# Fitting an antibody to an acidic, partly oily surface

How does a protein grip a surface where negative charges lie beside hydrophobic side chains? Covering the oily parts is favorable, but stripping water from a carboxylate is costly unless something takes over its hydrogen bonds. That is the problem posed by this largely helical site on a DUF86 domain-containing protein from Pseudomonadota.

Target sequence: MRSDRLYLADILDAITLIEHWLSASDEDRFLGNELLQSAVLQKLATIGEAAARLSEETKRASQDVPWKEIIGFRNTAVHAYFSVDWRIVFVTAKDDLPALRFAVKRLLG

Starting antibody Fv: VH: DVQLVESGGGLVQPGGSLRLSCTVSGISISDFRFTWVRQAPGKGLEYIGYIDTDGGTDYADSVKGRFTISKDTSKNTVYLQMNSLRAEDTAVYYCARRSIAFTTPVLWGQGTLVTVSS VL: DIQMTQSPSTLSASVGDRVTITCQSSQNFKNRNQVSWYQQKPGKAPKLLIYWVSILKSGVPSRFSGSGSGTEFTLTISSLQPDDFATYYCAGQDSGGRVTFGQGTKLEIK

Here is the predicted structure of the unmutated complex.
């Protein structure tokens, strides 16, 4: 599906931005920087939206990728009344995005 | 920072019971999967089981029916209830937090020693 | 259940050596393999080095690398340092989230 390559590129671009923004940041700097927090959360949401639009064919070709959890990245961090657990945002970016980038690159060929 | 601290280990007689705690700081346990792993003295690592975000569990065959993993979100603590203990259950018991999406055991506690002896 | 068979059980090497540790799985990981490598020093918890076969955990020195596919996976240390003498474990993870560890490789100073 032609749209899948567009969505995969959107995911890759979002990961690249997050990793650039966090390259010199530890958890304490992230927790103290509202602009950085908002930017990273927005890009996690973008990743989730793009992943939700991927075809079932692409998801079947990549069953080792936890697409359900990726689609829900934003929702995992957001609690009642839109309060955000910023540690979950930081941990998600550090723990999961490198493997997702590798998987997306694999799918893009 | 996120920390996991295991506690509740000690000396117990065969056939006895013991409950281990993994107290988590810095994150809510409701959002993560957790794994228990043990290591007998001088031996390798052995998977015990895990608890999912929704409370679902899995157990290794060696402990199924005797061990139970649970959590209390109000205390931000994961538990390992061990019943019908045997000498071969003697080990250091670790809890580990898994990553959110790929579920790799990433962050480990320092462990708590359980000794099962007469 | 997946079984992970690690070799060698013990490896003696000198500082500066290149070392390779191998892990064999009983099942082909048809999807991109969820294989990880851990380092453990006596009295300490295991430390994650590599996950998803080849992805280096943040803060781990670049002399560590992972590779493999199918049923065979390797951990390589390109130039051994004094801090690298430890026990190493591979771990495989199935789709249900169950983890299986290799029996370990003790890396000793020669």
């Amino acid at each position: 599906m032609r749209s899948d390559r567009l969505y995969l590129a959107d995911i890759l671009d979002a990961i690249t931005l997050i990793e650039h923004w966090l390259s010199a940041s530890d958890e304490d700097r992230f927790l103290g920087n509202e602009l950085l927090q908002s930017a990273v959360l927005q890009k996690l949401a973008t990743i989730g939206e793009a992943a939700a639009r991927l075809s079932e064919e692409t998801k079947r070709a990549s069953q080792d990728v936890p697409w359900k959890e990726i689609i829900g990245f934003r929702n995992t961090a957001v609690h009642a009344y839109f309060s955000v657990d910023w540690r979950i945002v930081f941990v998600t970016a550090k723990d999961d995005l490198p493997a997702l980038r590798f998987a997306v690159k694999r799918l893009l060929g | 920072d996120v920390q996991l601290v295991e506690s509740g280990g000690g000396l117990v007689q065969p056939g006895g019971s013991l409950r281990l705690s993994c107290t988590v700081s810095g994150i809510s346990i409701s959002d993560f999967r957790f794994t228990w792993v043990r290591q007998a003295p001088g031996k390798g690592l052995e998977y015990i089981g895990y608890i999912d975000t929704d409370g679902g569990t899995d157990y290794a065959d060696s402990v199924k029916g005797r061990f139970t993993i649970s959590k209390d979100t109000s205390k931000n603590t994961v538990y390992l209830q061990m019943n019908s203990l045997r000498a071969e259950d003697t080990a250091v018991y670790y809890c580990a937090r898994r990553s959110i999406a790929f579920t790799t055991p990433v962050l480990w506690g320092q462990g708590t020693l359980v000794t099962v002896s007469s | 259940d997946i079984q992970m068979t690690q070799s060698p059980s013990t490896l003696s090497a000198s500082v500066g050596d290149r070392v390779t540790i191998t892990c064999q799985s009983s099942q082909n990981f048809k999807n991109r393999n969820q294989v990880s490598w851990y380092q453990q020093k006596p009295g300490k918890a295991p430390k994650l080095l590599i996950y998803w076969v080849s992805i280096l955990k943040s803060g781990v020195p670049s002399r560590f690398s992972g590779s493999g596919s199918g049923t065979e996976f390797t951990l390589t240390i390109s130039s051994l340092q004094p801090d690298d003498f430890a026990t190493y474990y591979c771990a495989g993870q199935d789709s249900g989230g169950r983890v299986t560890f290799g029996q370990g490789t003790k890396l000793e100073i020669k």

All structures and binding effects here come from computation rather than experiment. Numbering is sequential along each chain. Antibody residues are labelled heavy-chain or light-chain, and all others belong to the target. Each trial is compared with the current lead, initially the starting antibody.

## The heavy-chain loops

Q: Heavy-chain Asp31 in CDR-H1 rests on target Ile88, near the like charge of Asp85. Heavy-chain Ala101 in CDR-H3 touches Phe73 and Asp96, with a backbone hydrogen bond to the latter. What do D31Y and A101F do together?

A: The pair is predicted to strengthen binding, and this design becomes the current lead. The tyrosine contacts Thr76, His79 and Ile88, while the phenylalanine adds Glu69, Ile70 and Thr92 to alanine's partners. Relieved repulsion and greater burial probably help, though neither replacement can be credited alone.

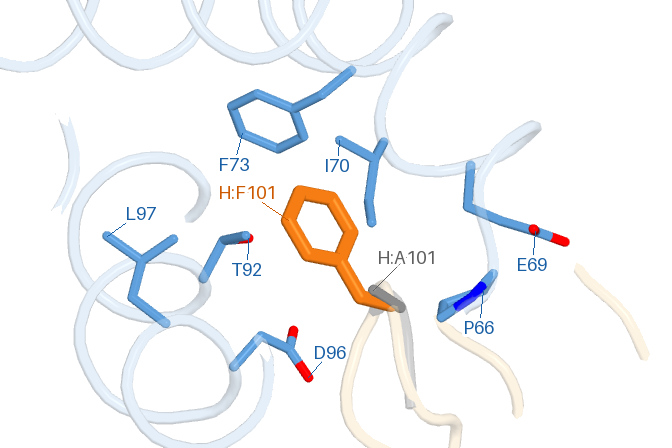
Heavy-chain A101F with target Ile70, Phe73, Thr92 and Asp96, showing the old side chain in gray, the new in orange and the target in blue. Each close-up shows one of several predicted models, with close polar atoms joined by dashes; a bond that most other predictions lack is treated as absent in the text.

Q: Heavy-chain Asp54 in CDR-H2 has no lasting contact with the target. How does D54G fare?

A: The rank is about the same, and the current lead stays. Glycine makes no lasting contact either, so this side chain seems to contribute little.

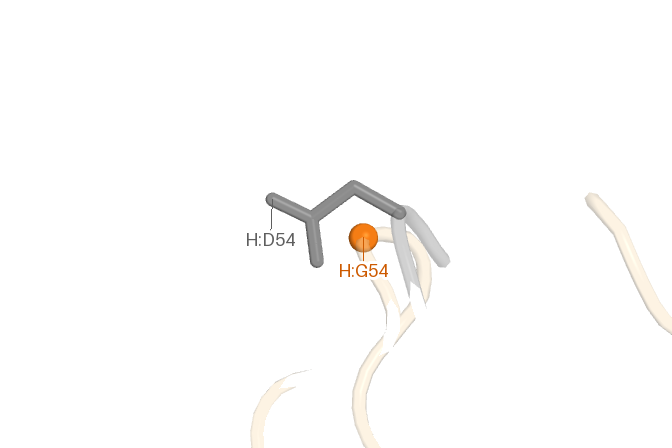
Heavy-chain D54G, with no target residue near enough to draw.

Q: Heavy-chain Tyr31 covers Thr76, His79 and Ile88, and heavy-chain Phe101 nestles among Glu69, Ile70, Phe73, Thr92 and Asp96. What follows from Y31D with F101L?

A: Computed binding goes down sharply. Aspartate again sits near Asp85 and reaches neither Thr76 nor His79, while leucine keeps the ring's partners except Phe73. Renewed repulsion and lost aromatic packing could both contribute.

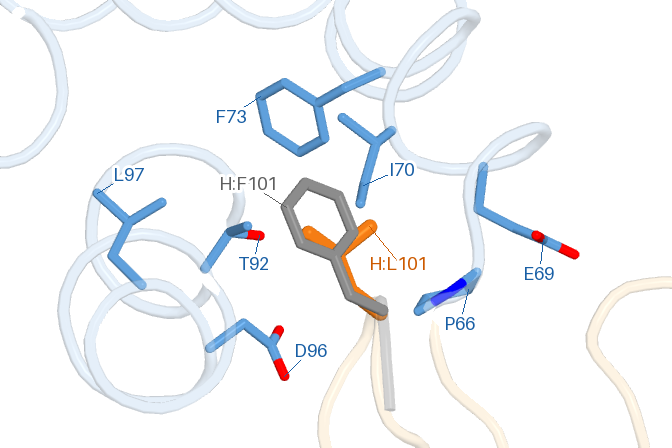
Heavy-chain F101L with target Ile70, Phe73 and Thr92.

Q: Heavy-chain Arg33 in CDR-H1 forms a salt bridge with Glu69, which heavy-chain Phe101 also touches from its pocket. What about R33N with F101E?

A: This design ranks far lower. Asparagine loses touch with the target, and glutamate gives up Ile70 and Thr92. An acid between Glu69 and Asp96 is probably costly, although the paired replacements share the result.

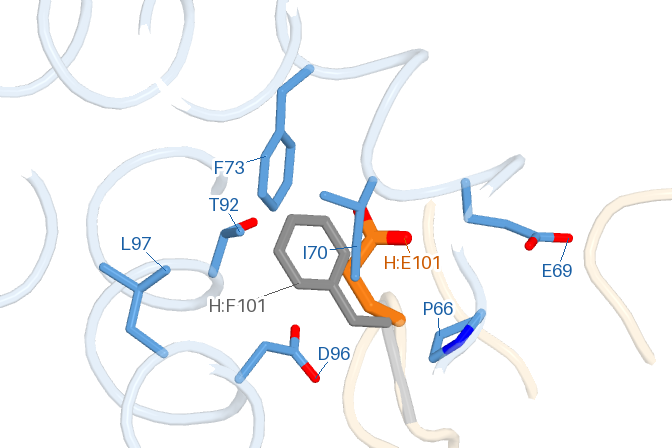
Heavy-chain F101E with target Glu69, Phe73 and Asp96.

## The light-chain edge

Q: Light-chain Ile55 in CDR-L2 lies against Pro98, Ala99 and Phe102 of the target. What does I55S do?

A: The predicted effect is negative. Serine still touches Pro98 and hydrogen-bonds to its backbone, but leaves Ala99 and Phe102. The salt bridge to Glu69 also disappears. One new hydrogen bond apparently fails to repay the lost hydrophobic cover.

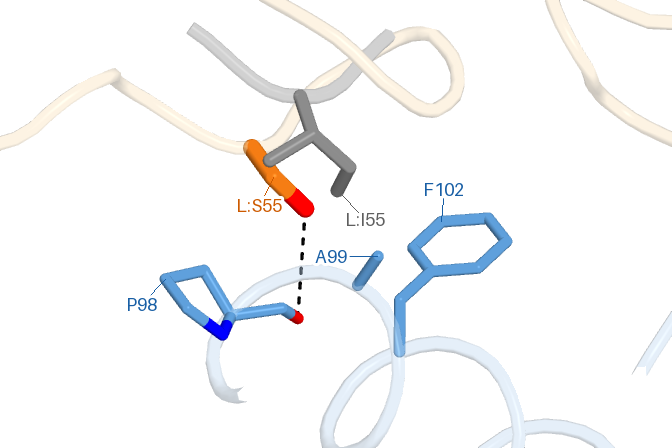
Light-chain I55S with target Pro98, Ala99 and Phe102.

## Around target Asp95 and Ile88

Q: Heavy-chain Arg97 in CDR-H3 makes a salt bridge with Asp95. How does R97K compare?

A: Computed binding holds roughly steady, leaving the current lead in place. Lysine only grazes Asp95, and heavy-chain Ser99 and Val106 stop packing against it. A nearby positive charge may suffice without a persistent bridge.

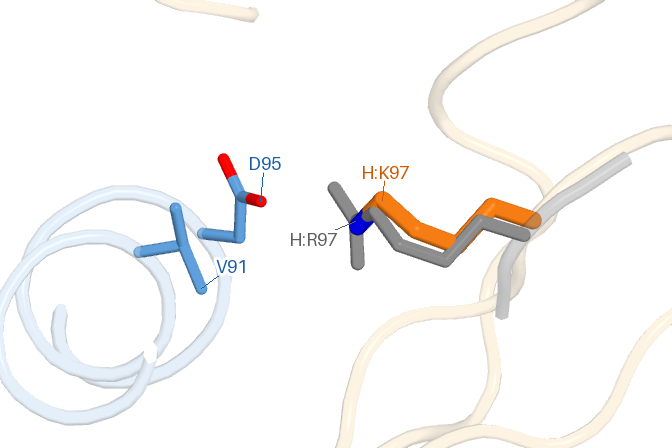
Heavy-chain R97K with target Val91 and Asp95.

Q: Heavy-chain Ile27 in CDR-H1 contacts Arg87, Ile88 and Val91, and heavy-chain Arg33 pairs with Glu69. What happens with I27L and R33Y?

A: The rank hardly moves, so neither is kept. Leucine retains Arg87 and Val91, while tyrosine finds no regular partner. The Glu69 bridge therefore looks dispensable.

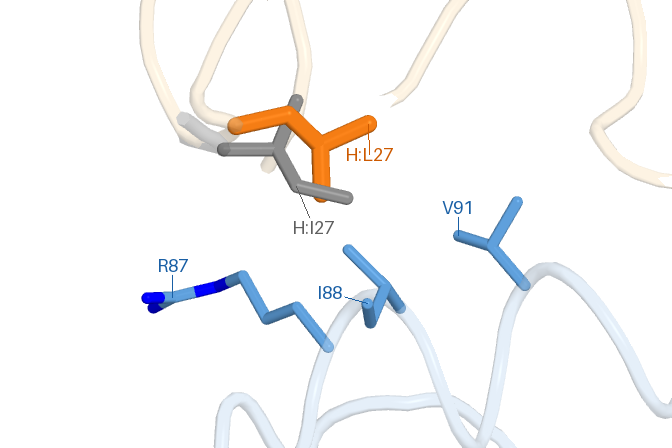
Heavy-chain I27L with target Arg87, Ile88 and Val91.

Q: Return to heavy-chain Arg97 and its bridge to Asp95. What does R97H do?

A: It is predicted to destabilize the complex greatly. Histidine makes no sustained target contact, and heavy-chain Ser99 and Val106 again release Asp95. Lysine tolerated that same release, so the likelier cause is that histidine, shorter and mostly neutral, leaves the acid without a countercharge.

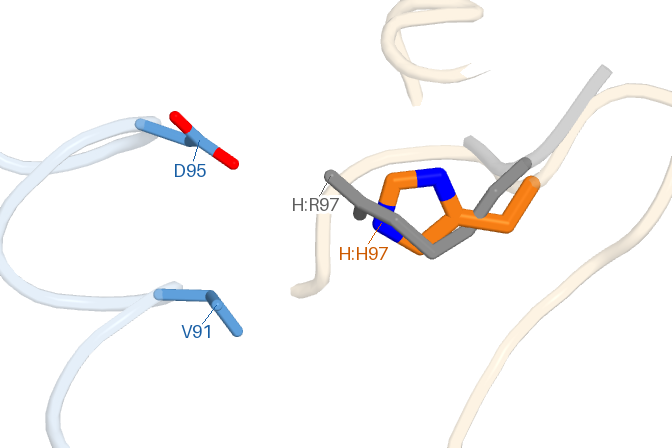
Heavy-chain R97H with target Val91 and Asp95.

## Packing by CDR-H1 and CDR-H3

Q: Heavy-chain Ile27 lies on Arg87, Ile88 and Val91. Heavy-chain Phe102 contacts Pro66, Asp96, Ala99 and Leu100, and its backbone hydrogen-bonds to Asp96. What comes of I27E with F102L?

A: The pair is predicted to weaken binding severely. Glutamate has no stable contact, and leucine merely brushes Asp95, Asp96 and Ala99, without the backbone bond. Two hydrophobic patches loosen at once, so the cost cannot be apportioned.

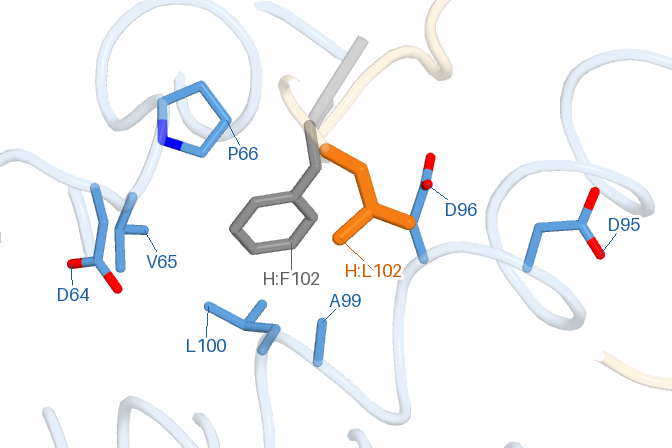
Heavy-chain F102L with target Pro66, Asp96, Ala99 and Leu100.

Q: Heavy-chain Tyr31 sits against Thr76, His79 and Ile88. What is the effect of removing its hydroxyl through Y31F?

A: The predicted effect is neutral, and tyrosine stays. Phenylalanine touches the same residues, suggesting that the ring does the work.

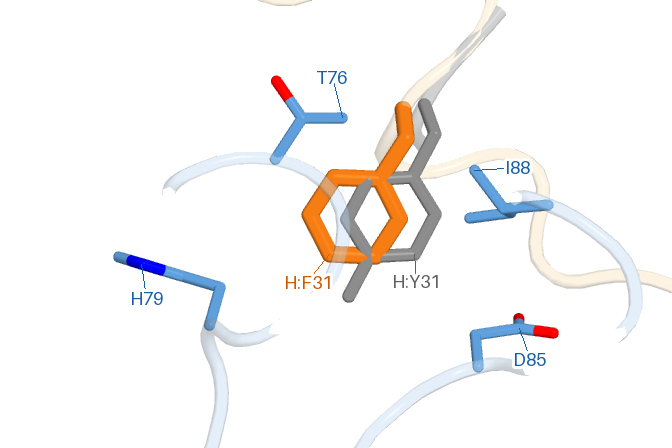
Heavy-chain Y31F with target Thr76, His79 and Ile88.

Q: Heavy-chain Ile100 in CDR-H3 touches Phe73 and makes a backbone hydrogen bond to Asp96. How does I100R fare?

A: It ranks higher and becomes the current lead. Arginine keeps both interactions and also packs against Thr92, although heavy-chain Arg33 loses its bridge to Glu69. The long side chain probably covers more surface, and its charge may suit the acidic surroundings, but it forms no salt bridge.

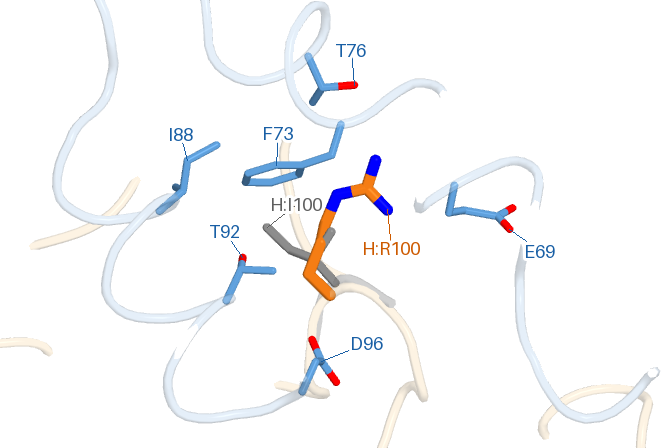
Heavy-chain I100R with target Glu69, Phe73, Thr92 and Asp96.

## The pocket beside target Phe73

Q: Heavy-chain Phe101 fills the space among Glu69, Ile70, Phe73, Thr92 and Asp96. What does F101Q do?

A: Computed binding drops steeply. Glutamine keeps Ile70, Thr92 and Asp96, backbone bond included, but loses Glu69 and Phe73. A flexible amide is probably a poor substitute for a flat hydrophobic ring here.

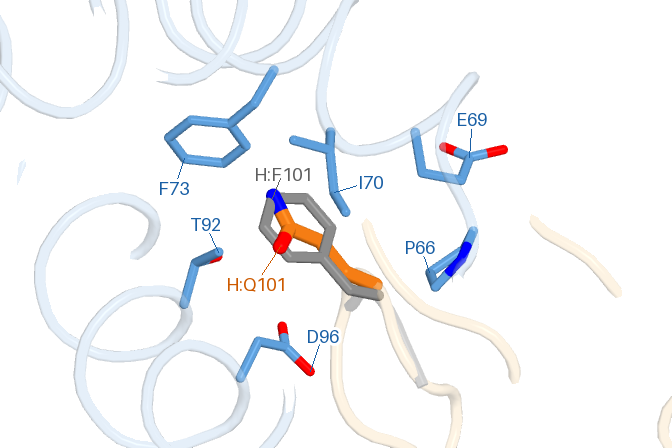
Heavy-chain F101Q with target Ile70, Phe73, Thr92 and Asp96.

Q: The same heavy-chain ring touches two acids, Glu69 and Asp96, as well as Ile70 and Phe73. What about F101R?

A: The design ranks much lower. No reliable bound arrangement emerges, so contacts cannot explain the result. Burying a charge against the pocket's oily walls may cost more than the acids repay.

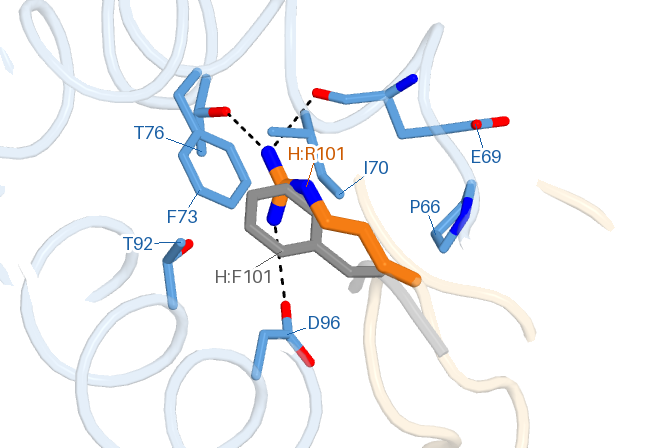
Heavy-chain F101R with target Glu69, Ile70, Phe73 and Asp96.

## The rim and center of the site

Q: Heavy-chain Gly26 hydrogen-bonds to Arg87 through its backbone, and heavy-chain Ile27 contacts Arg87, Ile88 and Val91. What follows from G26V with I27L?

A: Computed binding is essentially unchanged, and neither is carried forward. Valine packs against Arg87 in place of the hydrogen bond, and leucine keeps isoleucine's partners. This rim seems to accept modest hydrophobic swaps.

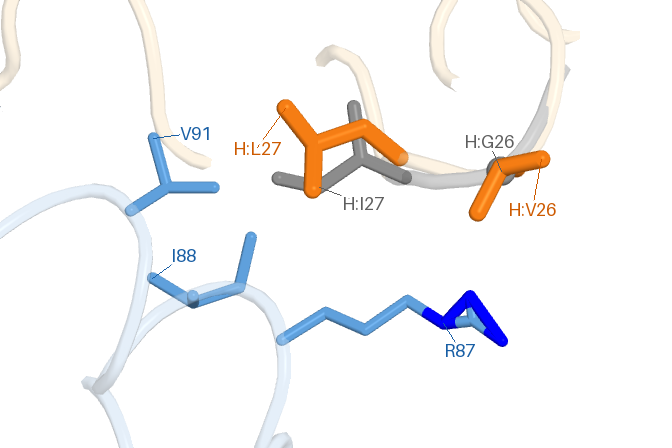
Heavy-chain G26V and I27L with target Arg87, Ile88 and Val91.

Q: Heavy-chain Arg100 lies on Phe73 and Thr92, and light-chain Arg32 in CDR-L1 rests against Asp64. What happens with heavy-chain R100G and light-chain R32G?

A: Together they are predicted to weaken binding. The heavy-chain glycine keeps only the backbone bond to Asp96, and the light-chain glycine scarcely reaches Asp64. The Glu69 bridge returns, but apparently cannot offset the packing and positive charge lost at the two positions.

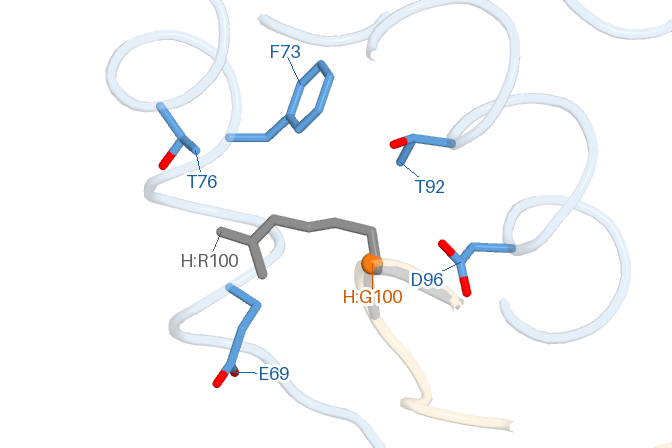
Heavy-chain R100G with target Phe73, Thr92 and Asp96.

Q: Heavy-chain Phe101 spans its pocket from Ile70 and Phe73 to Asp96. How does F101S compare?

A: The predicted effect is negative, though milder than with glutamine or arginine. Serine touches only Asp96, adding a side-chain hydrogen bond to the backbone one. It presumably leaves the pocket unfilled, but its small polar group at least finds a partner.

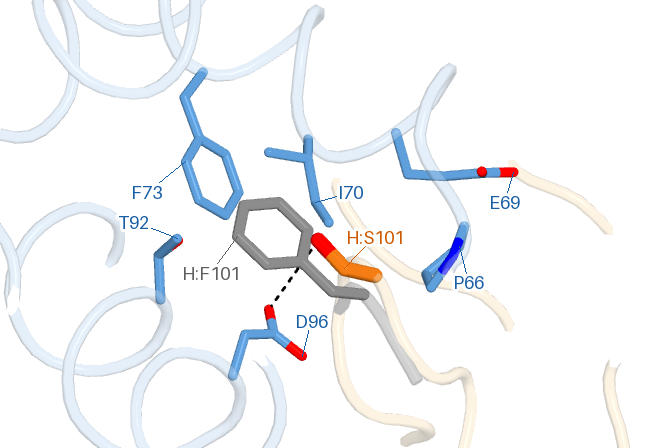
Heavy-chain F101S with target Ile70, Phe73 and Asp96.

Q: Light-chain Asn31 in CDR-L1 just skims Asp64 and Arg106. What does N31H do?

A: The design ranks about level with the current lead, which stays. Histidine only grazes Asp64, so the position appears peripheral.

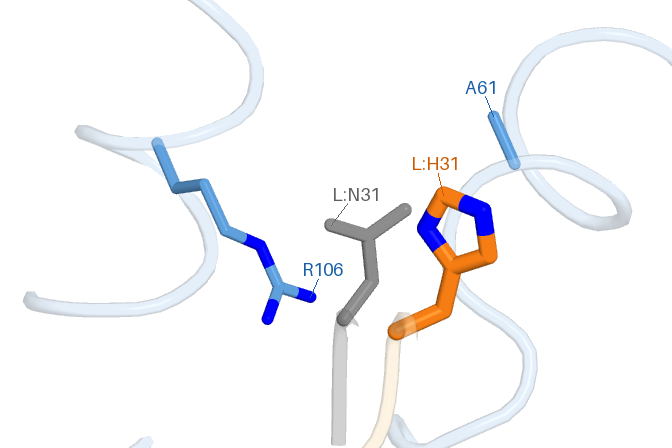
Light-chain N31H with target Ala61 and Arg106.

Q: Heavy-chain Phe101 occupies the Phe73 pocket and bonds to Asp96 through its backbone, while light-chain Asn31 skims Asp64 and Arg106. What comes of heavy-chain F101P with light-chain N31Y?

A: The pair is predicted to destabilize the complex severely, and the model settles on no dependable binding geometry. Proline lacks both the aromatic ring and the backbone NH that can donate a hydrogen bond to Asp96. That makes it the likelier cause, though a role for the tyrosine cannot be excluded.

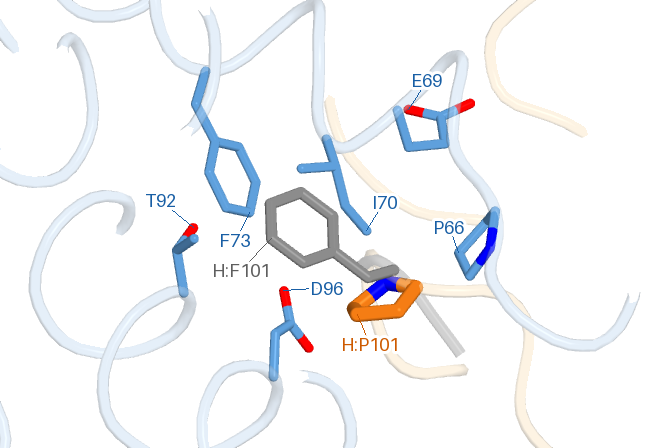
Heavy-chain F101P with target Ile70, Phe73 and Asp96.

## What this target wants

The best design carries heavy-chain D31Y, I100R and A101F. It ranks far higher than the starting antibody, and its interface is predicted with confidence.

Final sequence: VH: DVQLVESGGGLVQPGGSLRLSCTVSGISISYFRFTWVRQAPGKGLEYIGYIDTDGGTDYADSVKGRFTISKDTSKNTVYLQMNSLRAEDTAVYYCARRSRFFTTPVLWGQGTLVTVSS VL: DIQMTQSPSTLSASVGDRVTITCQSSQNFKNRNQVSWYQQKPGKAPKLLIYWVSILKSGVPSRFSGSGSGTEFTLTISSLQPDDFATYYCAGQDSGGRVTFGQGTKLEIK

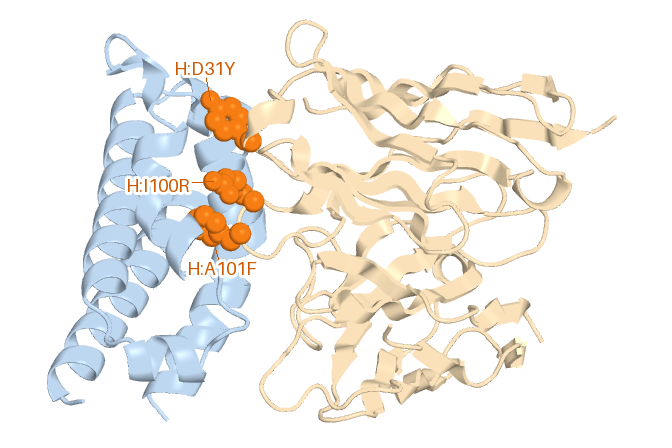
The whole final complex, with the target in pale blue, the antibody in pale orange and side chains that differ from the start as orange spheres.

The predictions favor a CDR-H3 whose backbone at heavy-chain positions 100 to 102 hydrogen-bonds to target Asp96 while large side chains cover the surrounding surface. Heavy-chain 101 does best as phenylalanine, against Ile70 and Phe73, and heavy-chain 100 prefers arginine to isoleucine. Heavy-chain 97 calls for arginine or lysine near Asp95. Phenylalanine at heavy-chain 102 also looks worth keeping, though it is never replaced alone.

Around that core, the predictions favor tyrosine or phenylalanine at heavy-chain 31, isoleucine or leucine at heavy-chain 27, and a hydrophobic side chain at light-chain 55. Heavy-chain 33 and 54 and light-chain 31 appear more forgiving.

They argue against polar or charged side chains in the Phe73 pocket, losing the countercharge to Asp95, and trading hydrophobic cover for a lone hydrogen bond. On the weaker evidence of paired replacements, they also discourage acids at heavy-chain 27 and 31 and proline at heavy-chain 101.